A tryptophan sits just past three consecutive acidic residues in a loop of the target, a DinB-like domain-containing protein from Deinococcus. This loop and the helices beside it form the site for an antibody Fv. Every structure and binding effect described here is a computational prediction, not a measurement.

Target sequence: MSEQERIVATALAQQLHTVVFEEDWFKGLLLHVQDVSAEHASRSNPGGTSSAAGQVGHVLYWLRLGQRWLKGEDVEGDQNDSFTTTHVNGAQWQALQAELQAEVESFQQAVVAIQDWDSRKLNTVLNQLTHLAYHAGSIIQILKATA

Starting design: VH: EVQLQESGPSLVKPSQTLSLTCSVTGDSVTRNVWSWIRKFPGNKLEYMGYIFRSGTARYHPSLKSRISITRDTSKNQYYLQLNSVTTEDTATYYCARKDGDYWGQGTSVTVSS VL: DIVLTQSPATLSVTPGDSVSLSCRASQSVHVALHWYQQKSHESPRLLIKYAELRMSGIPSRFSGSGSGTDFTLSINSVETEDFGMYFCQQSRFRLYTFGGGTKLEIK

Predicted starting complex, target first:
């Protein structure tokens, strides 16, 4: 592993943590939802098809596939399968947040473990970072619209 | 070429407020996250808190009632205020970029009558 | 609060020896565990981020391993400039904490 690859891996692992758990350029995804009730997280926005809980389930689904793609598995996702979560009770809401946290941390571990970086691996990680940030923005707007 | 430099008193009396300044060059206090860390006699390191790019700060819960971290963007500096100090606050104080890659040289502070 | 326990507290070695320093977390920190060196009268120096990612300018004799609760910093063939304090630090939980340190000293 080259020095440049270590710099890239360090930055990506840090950014995966930051985009979900920290306040940096913006407030991380799980920080927006940590004080939201399960009832509020289950409300759909006007004109939309998803809730904050649905958005978290969607991100979790694609992050799990992203880790498999990072390992080189040839699997396809299904957008309909990514939006199966619509309503959550209190226990389900806490579990969903814990699952996303665990999956982000597992993805960080996978990034740290990469020895031979190539464009496929880098694009996989960058796409997940982009997707996490995009849906953090969606979650913020859903929570505002359903307050 | 990022450089951090702590400045402030080396001796503070019990019950007073400790005030320290970190001067930053080669980077911007508004474009990164900055921290204060202290090292006690006996080599124990403690993370005191940090100031985010937004200007909000987060503090270690053990210090929350008496700590303040602020900044001045025009001077490119950020500050530590620690109220109601005791001899247990005697330590070397460091400013550092939150990622841990750049540290000041440290400033020794003794709390004594 | 996440407690990081470093062992041994002191490790006495001869230059050329290979050594391992341990850091154990009271709860899993996954890979969010970092290693610092602090020599006498110097600021801490970041060696390893995310358990195993060596920082630029750090000699290849330093390596890190582990995940979850058990982490190791290894120094292959200790050099005279390596003596000093070594600290681990976790960043998984918002209460960032340091271990108590391991002093690496000449035998």
């Amino acid at each position: 592993m080259s020095e440049q690859e270590r710099i890239v891996a360090t930055a990506l692992a840090q950014q995966l943590h930051t985009v979900v758990f920290e306040e940096d350029w913006f407030k991380g995804l799980l920080l927006h939802v940590q004080d939201v009730s399960a009832e509020h997280a289950s409300r759909s926005n006007p004109g939309g098809t998803s809730s904050a809980a649905g958005q978290v389930g969607h991100v979790l689904y694609w992050l799990r596939l992203g880790q498999r793609w990072l390992k080189g598995e040839d699997v396809e996702g299904d957008q309909n399968d990514s939006f199966t979560t619509t309503h959550v009770n209190g226990a389900q809401w806490q579990a969903l947040q814990a699952e996303l946290q665990a999956e982000v941390e597992s993805f960080q571990q996978a990034v740290v473990a990469i020895q031979d970086w190539d464009s496929r691996k880098l694009n996989t990680v960058l796409n997940q970072l982009t997707h996490l940030a995009y849906h953090a923005g969606s979650i913020i707007q859903i929570l505002k619209a359903t307050a | 070429e990022v450089q951090l430099q702590e400045s402030g008193p080396s001796l503070v009396k019990p019950s007073q407020t400790l005030s320290l300044t970190c001067s930053v060059t080669g980077d911007s206090v508004t474009r990164n996250v900055w921290s204060w860390i202290r090292k006690f006699p006996g080599n124990k390191l403690e993370y005191m808190g940090y100031i985010f790019r937004s200007g909000t700060a987060r503090y270690h819960p053990s210090l929350k009632s008496r700590i303040s971290i602020t900044r001045d963007t025009s001077k490119n500096q950020y500050y530590l205020q620690l109220n109601s100090v005791t001899t247990e606050d005697t330590a070397t104080y460091y400013c550092a970029r939150k990622d841990g890659d750049y540290w000041g040289q440290g400033t020794s502070v003794t709390v004594s009558s | 609060d996440i407690v990081l326990t470093q062992s041994p507290a002191t490790l006495s070695v001869t230059p050329g020896d290979s050594v391992s320093l341990s850091c154990r977390a009271s709860q899993s920190v996954h890979v969010a565990l970092h290693w610092y060196q602090q020599k006498s009268h110097e600021s801490p120096r970041l060696l390893i981020k995310y358990a195993e990612l060596r920082m630029s300018g750090i000699p290849s004799r330093f390596s890190g391993s582990g995940s979850g609760t058990d982490f190791t910093l290894s120094i292959n063939s200790v050099e005279t400039e390596d003596f000093g304090m070594y600290f681990c630090q976790q960043s998984r939980f918002r209460l960032y904490t340091f271990g108590g340190g391991t002093k690496l000293e000449i035998k």

Numbering is sequential along each chain. HC and LC mark the antibody's heavy and light chains, and residues with neither label belong to the target. Each variant is built on the template, the best design so far, and compared with it.

At the start, HC CDR-H2 faces E23, D24 and W25 in the loop. LC CDR-L2 lies along the first helix, from E3 to Q14, while CDR-L1 and CDR-L3 reach E105 on another helix.

## Variant 1

Is the HC F52->M + LC K49->E + LC Y96->D variant predicted to be the better binder? No, it is predicted to be far worse.

In the template, HC F52 rests against E23, framework residue LC K49 meets T10, and LC Y96 grazes E22. The variant cannot be placed reliably, so its contacts are unknown. It adds negative charge against an acidic site, and repulsion between LC D96 and E22 is one plausible cause.

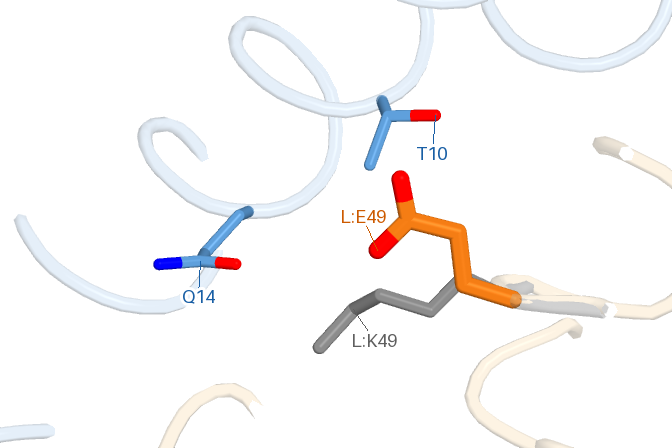
LC K49->E near target T10 and Q14, laid onto the template's pose, with the old side chain gray, the new one orange and target residues blue. In every panel, a dashed line is a polar contact in that particular model; the text goes by what most predictions agree on, which may be fewer bonds.

## Variant 2

Up, down or flat: predicted binding after HC R31->W + LC S56->N + LC Y96->L? Sharply down.

LC S56 hydrogen-bonds to E3 in the template, while HC R31 only brushes W25 and LC Y96 only brushes E22. No dependable pose emerges for the variant. Losing a positive charge and a tyrosine hydroxyl near the acidic loop may hurt, but the mutations cannot be judged separately.

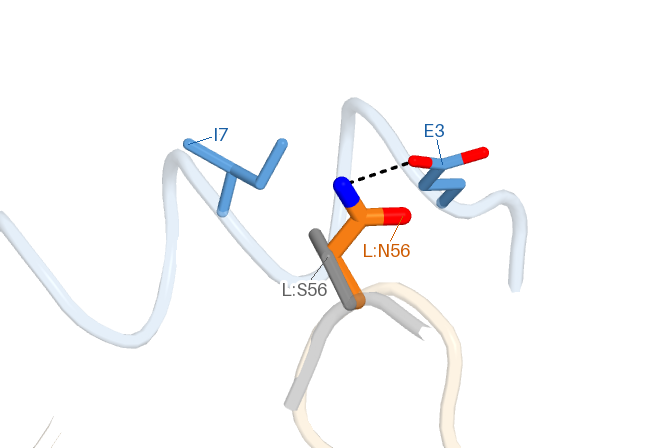
LC S56->N with target E3 and I7.

## Variant 3

For modelled binding, is HC R53->L + HC S54->R an upgrade or a downgrade? A large downgrade.

HC R53 forms a salt bridge with D24 and lies against W25, and HC S54 hydrogen-bonds to E23. Moving the arginine along by one position preserves net charge, yet leaves the binding mode uncertain. Leucine cannot pair with D24, and arginine may be too large for the serine's place.

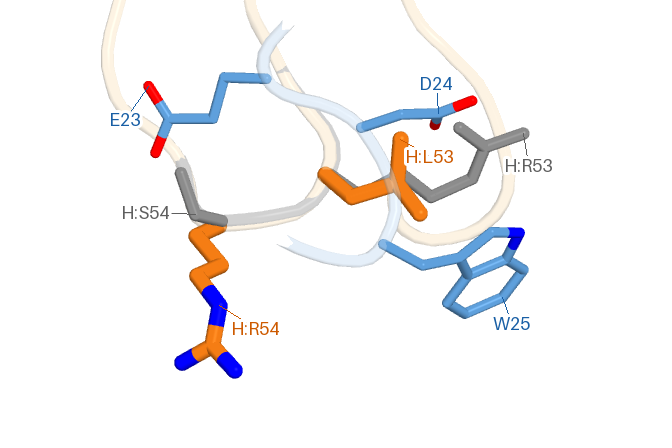
HC R53->L + HC S54->R near target E23, D24 and W25, laid onto the template's pose.

## Variant 4

What does HC F52->A do to the predicted interaction? It tightens it greatly.

The phenylalanine touches E23, whereas the smaller alanine touches both E23 and D24. HC Y50 now reaches the loop too, contacting E23 and hydrogen-bonding to E22 and the E23 backbone, although HC S54 loses its bond to E23. The ring probably obstructs a closer, more polar fit. This variant becomes the template.

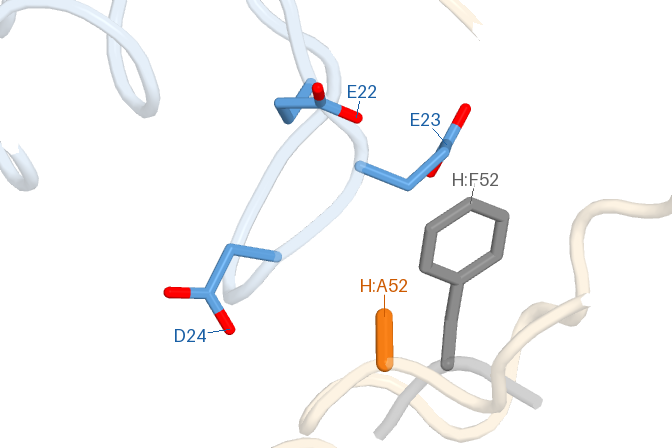
HC F52->A with target E22, E23 and D24.

## Variant 5

Would LC Y50->S leave the binder binding any differently from the template? Yes, far more weakly in the prediction.

This CDR-L2 tyrosine spans A13, Q14 and V112, linking two helices, and with serine there the model finds no convincing arrangement. Serine keeps a hydroxyl but has no ring, which suggests that this patch needs broad coverage.

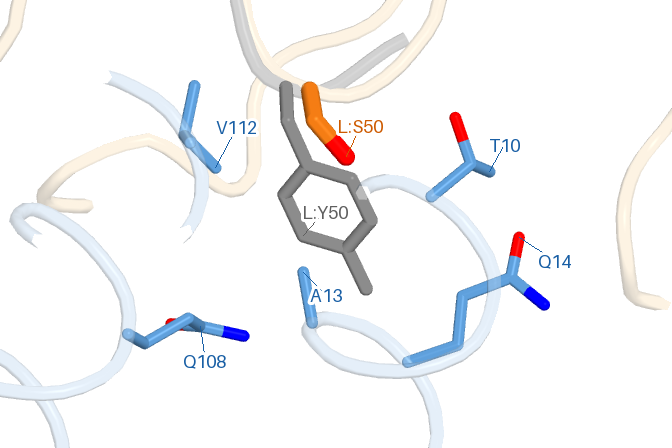
LC Y50->S near target T10, A13, Q14, Q108 and V112, laid onto the template's pose.

## Variant 6

If you tried HC T30->V + HC T56->L, what would you anticipate for computed binding? A decline.

HC position 30 skims W25 before and after, and HC position 56 stays against E23. HC S54 even recovers its hydrogen bond to E23, so the contacts do not explain the decline. A larger nonpolar side chain may simply be a poor neighbor for a glutamate.

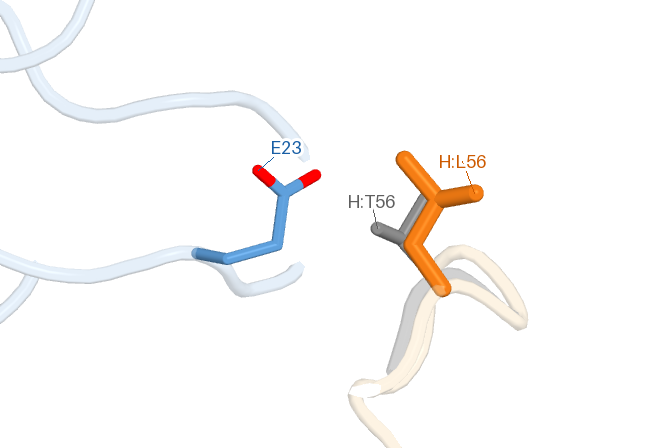
HC T56->L with target E23.

## Variant 7

Is the HC Y50->N + LC L53->E variant predicted to bind better? No, far worse.

In the template, HC Y50 hydrogen-bonds to the acidic loop, and LC L53 covers M1, A9, T10 and V112. The variant has no trustworthy pose. Asparagine is probably too short to replace the tyrosine, and glutamate brings charge to a largely nonpolar patch, so either could be responsible.

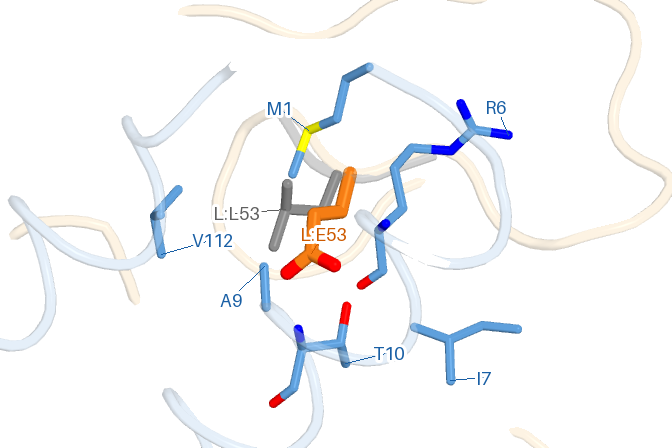
LC L53->E near target M1, R6, I7, A9, T10 and V112, laid onto the template's pose.

## Variant 8

Does predicted binding go up, go down or stay flat after LC L53->M + LC R54->N? It goes down steeply.

LC R54 lies against R6 and bonds to it through the backbone, despite their like charges. Removing that repulsion looks helpful, and methionine keeps LC position 53 nonpolar, yet the variant's placement is unresolved. The leucine's shape or the arginine's long side chain may matter more than the charge.

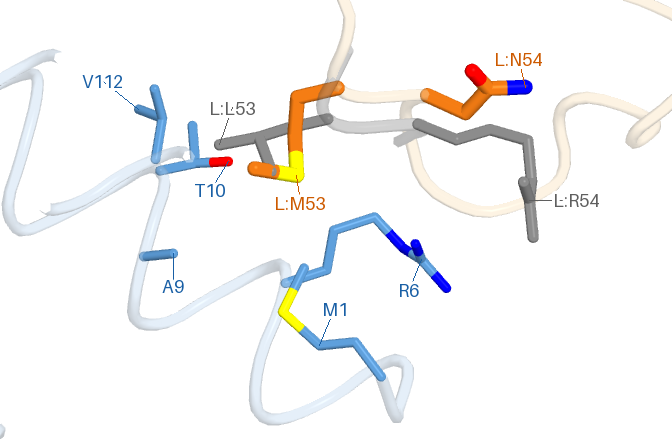
LC L53->M + LC R54->N with target M1, R6, A9, T10 and V112.

## Variant 9

Is HC T56->G + LC F93->G an upgrade or a downgrade for predicted binding? An upgrade.

LC F93 has no lasting target contact, but glycine there makes a backbone hydrogen bond to H17. HC G56 largely withdraws from E23, and HC S54 regains its bond to that residue. HC Y50 shifts its side-chain contact from E23 to E22, while HC R58 loses a salt bridge with E22. Less bulk and more flexibility may let both loops settle, though neither glycine is tested alone. Both enter the template.

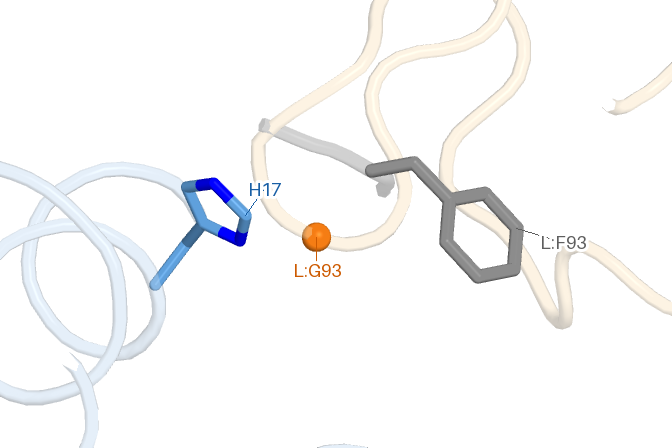
LC F93->G with target H17.

## Variant 10

What does LC R94->G do to the modelled interaction? It loosens it.

The arginine lies against L31 and hydrogen-bonds to Q34, and glycine replaces neither contact. The bond to H17 passes from LC G93 to LC S91, and HC R58 recovers its salt bridge with E22, but LC L53 loses touch with M1. The gains apparently fall short of the losses.

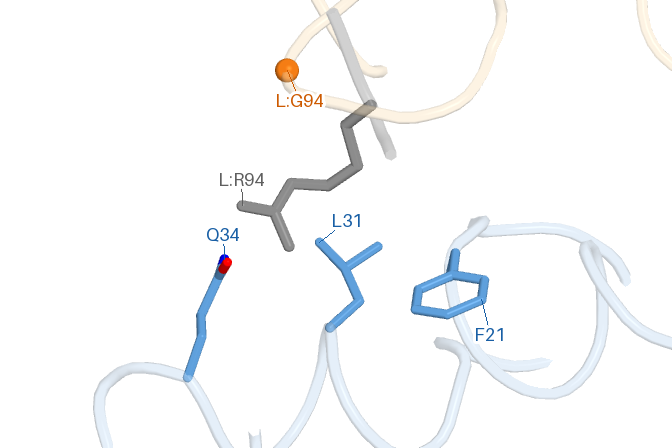
LC R94->G with target F21, L31 and Q34.

## Variant 11

Would HC R53->N + LC L53->V change how the binder is expected to bind? Yes, it would bind much more weakly.

HC N53 still touches D24 and W25, but offers D24 hydrogen bonds in place of a salt bridge. LC V53 contacts R6 instead of the leucine's patch of M1, A9, T10 and V112. HC Y50 also loses E22. New contacts, including an LC Y50 bond to Q14, seem unable to make up for weakening both sides of the interface.

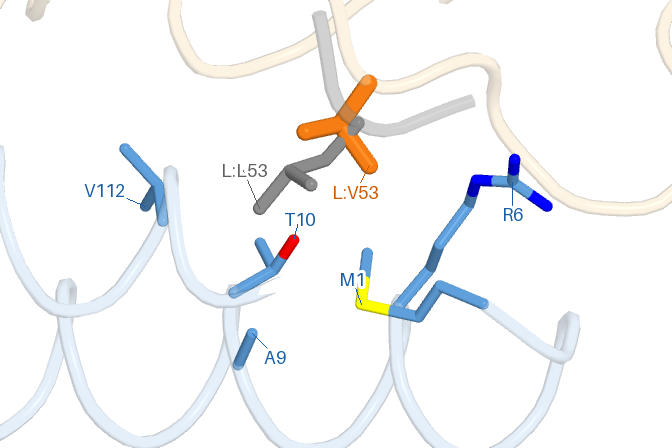
LC L53->V with target M1, R6, A9, T10 and V112.

## Variant 12

What outcome would you anticipate from HC Y50->D + HC G56->N + LC S56->Y? A decline in predicted binding.

HC D50 gives up the tyrosine's bonds to E22 and the E23 backbone, while HC N56 gains a hydrogen bond to E23. LC Y56 leans on E3 without the serine's hydrogen bond, though the LC G57 backbone supplies one. HC R58 loses contact with E23 and L31. A short acidic side chain facing an acidic loop is the likeliest liability, but it is not isolated.

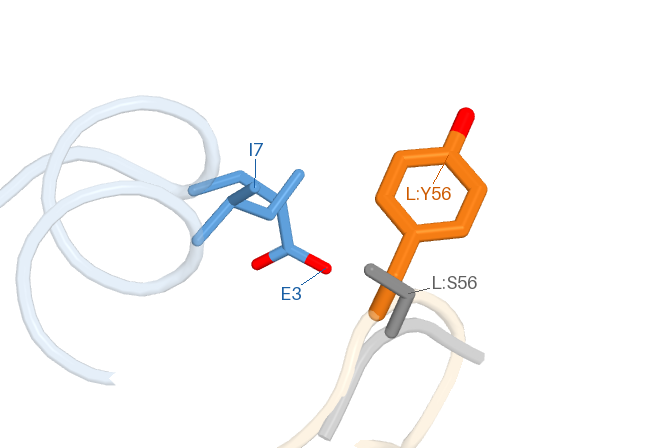
LC S56->Y with target E3 and I7.

## Variant 13

Is the HC T30->I + LC A32->N + LC R94->G variant predicted to be the better binder? Yes, it is predicted to be better.

LC N32 hydrogen-bonds to Q108, where alanine makes no stable contact, and HC I30 loses the threonine's faint touch on W25. LC G94 again gives up L31 and Q34, only skirting H17, F21 and E22. LC S91 takes over the bond to H17, and HC R58 gains a salt bridge with E22 and a bond to the F21 backbone.

Because LC R94->G alone is unfavorable on this same template, the gain depends on one or both of its companions. The new amide pairing with Q108 is the more visible explanation. All three mutations are carried forward.

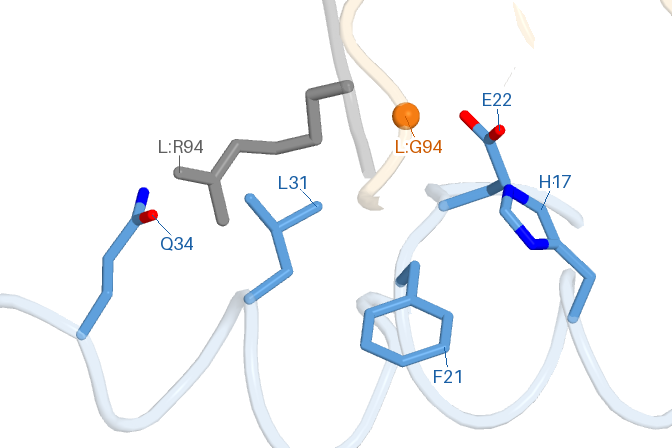
LC R94->G with target H17, F21, E22, L31 and Q34.

## Variant 14

Up, down or flat: computed binding after HC R53->K + HC R58->Y + LC R92->M? Far down.

HC K53 preserves the salt bridge with D24. HC Y58 hydrogen-bonds to E23 but forfeits the arginine's links to E22 and the F21 backbone, and LC M92 touches E105 without pairing with its charge. HC Y50 and LC H30 also lose their bonds to E22 and E105, respectively. Removing positive partners from these glutamates probably accounts for much of the drop.

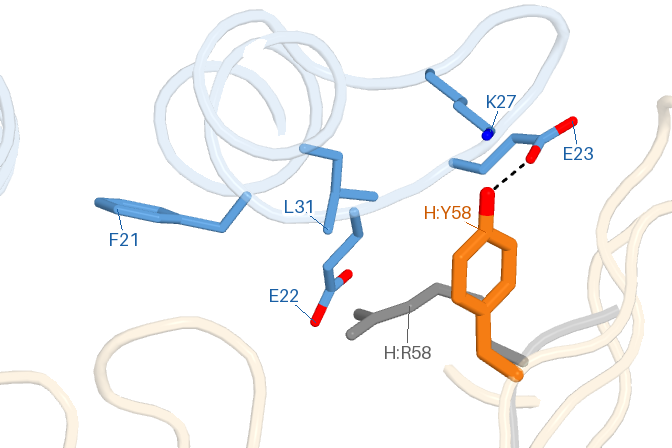
HC R58->Y with target F21, E22, E23, K27 and L31.

## What the target wants

The best design is variant 13, which carries HC T30->I + HC F52->A + HC T56->G + LC A32->N + LC F93->G + LC R94->G. It is predicted to bind far better than the start, and its interface is modelled with confidence.

Final design: VH: EVQLQESGPSLVKPSQTLSLTCSVTGDSVIRNVWSWIRKFPGNKLEYMGYIARSGGARYHPSLKSRISITRDTSKNQYYLQLNSVTTEDTATYYCARKDGDYWGQGTSVTVSS VL: DIVLTQSPATLSVTPGDSVSLSCRASQSVHVNLHWYQQKSHESPRLLIKYAELRMSGIPSRFSGSGSGTDFTLSINSVETEDFGMYFCQQSRGGLYTFGGGTKLEIK

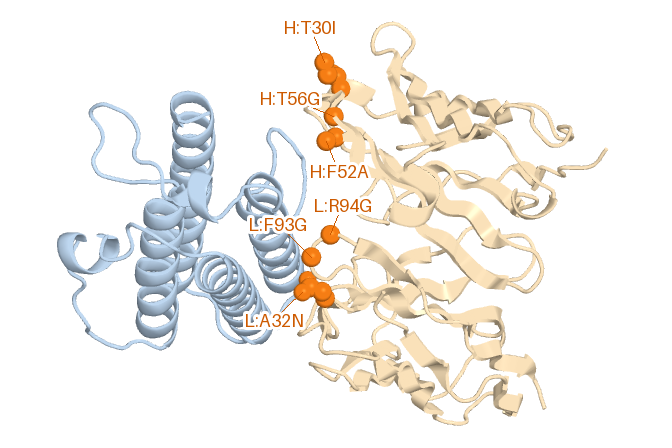
The whole final complex, with the target pale blue, the binder pale orange and the side chains that differ from the start as orange spheres.

At the acidic loop, the predictions favor positive charges and hydrogen-bond donors. HC R53 pairs with D24, HC R58 and HC K98 pair with E22, and HC Y50, HC S54 and LC Y96 add hydrogen bonds. They also favor leaving room, most clearly with alanine at HC position 52, and less certainly with glycine at HC 56 and LC 93.

On the helices, they favor the ring of LC Y50 and the nonpolar side chain of LC L53 over A9, T10, A13 and V112. Polar partners surround that patch: LC R92 and LC H30 for E105, LC N32 for Q108, and LC S56 for E3.

The predictions disfavor acidic residues near the loop, bulk at HC position 52, shrinking LC Y50, and trading salt bridges for neutral contacts. Only the HC 52 and LC 50 lessons rest on single mutations, so the others are more tentative.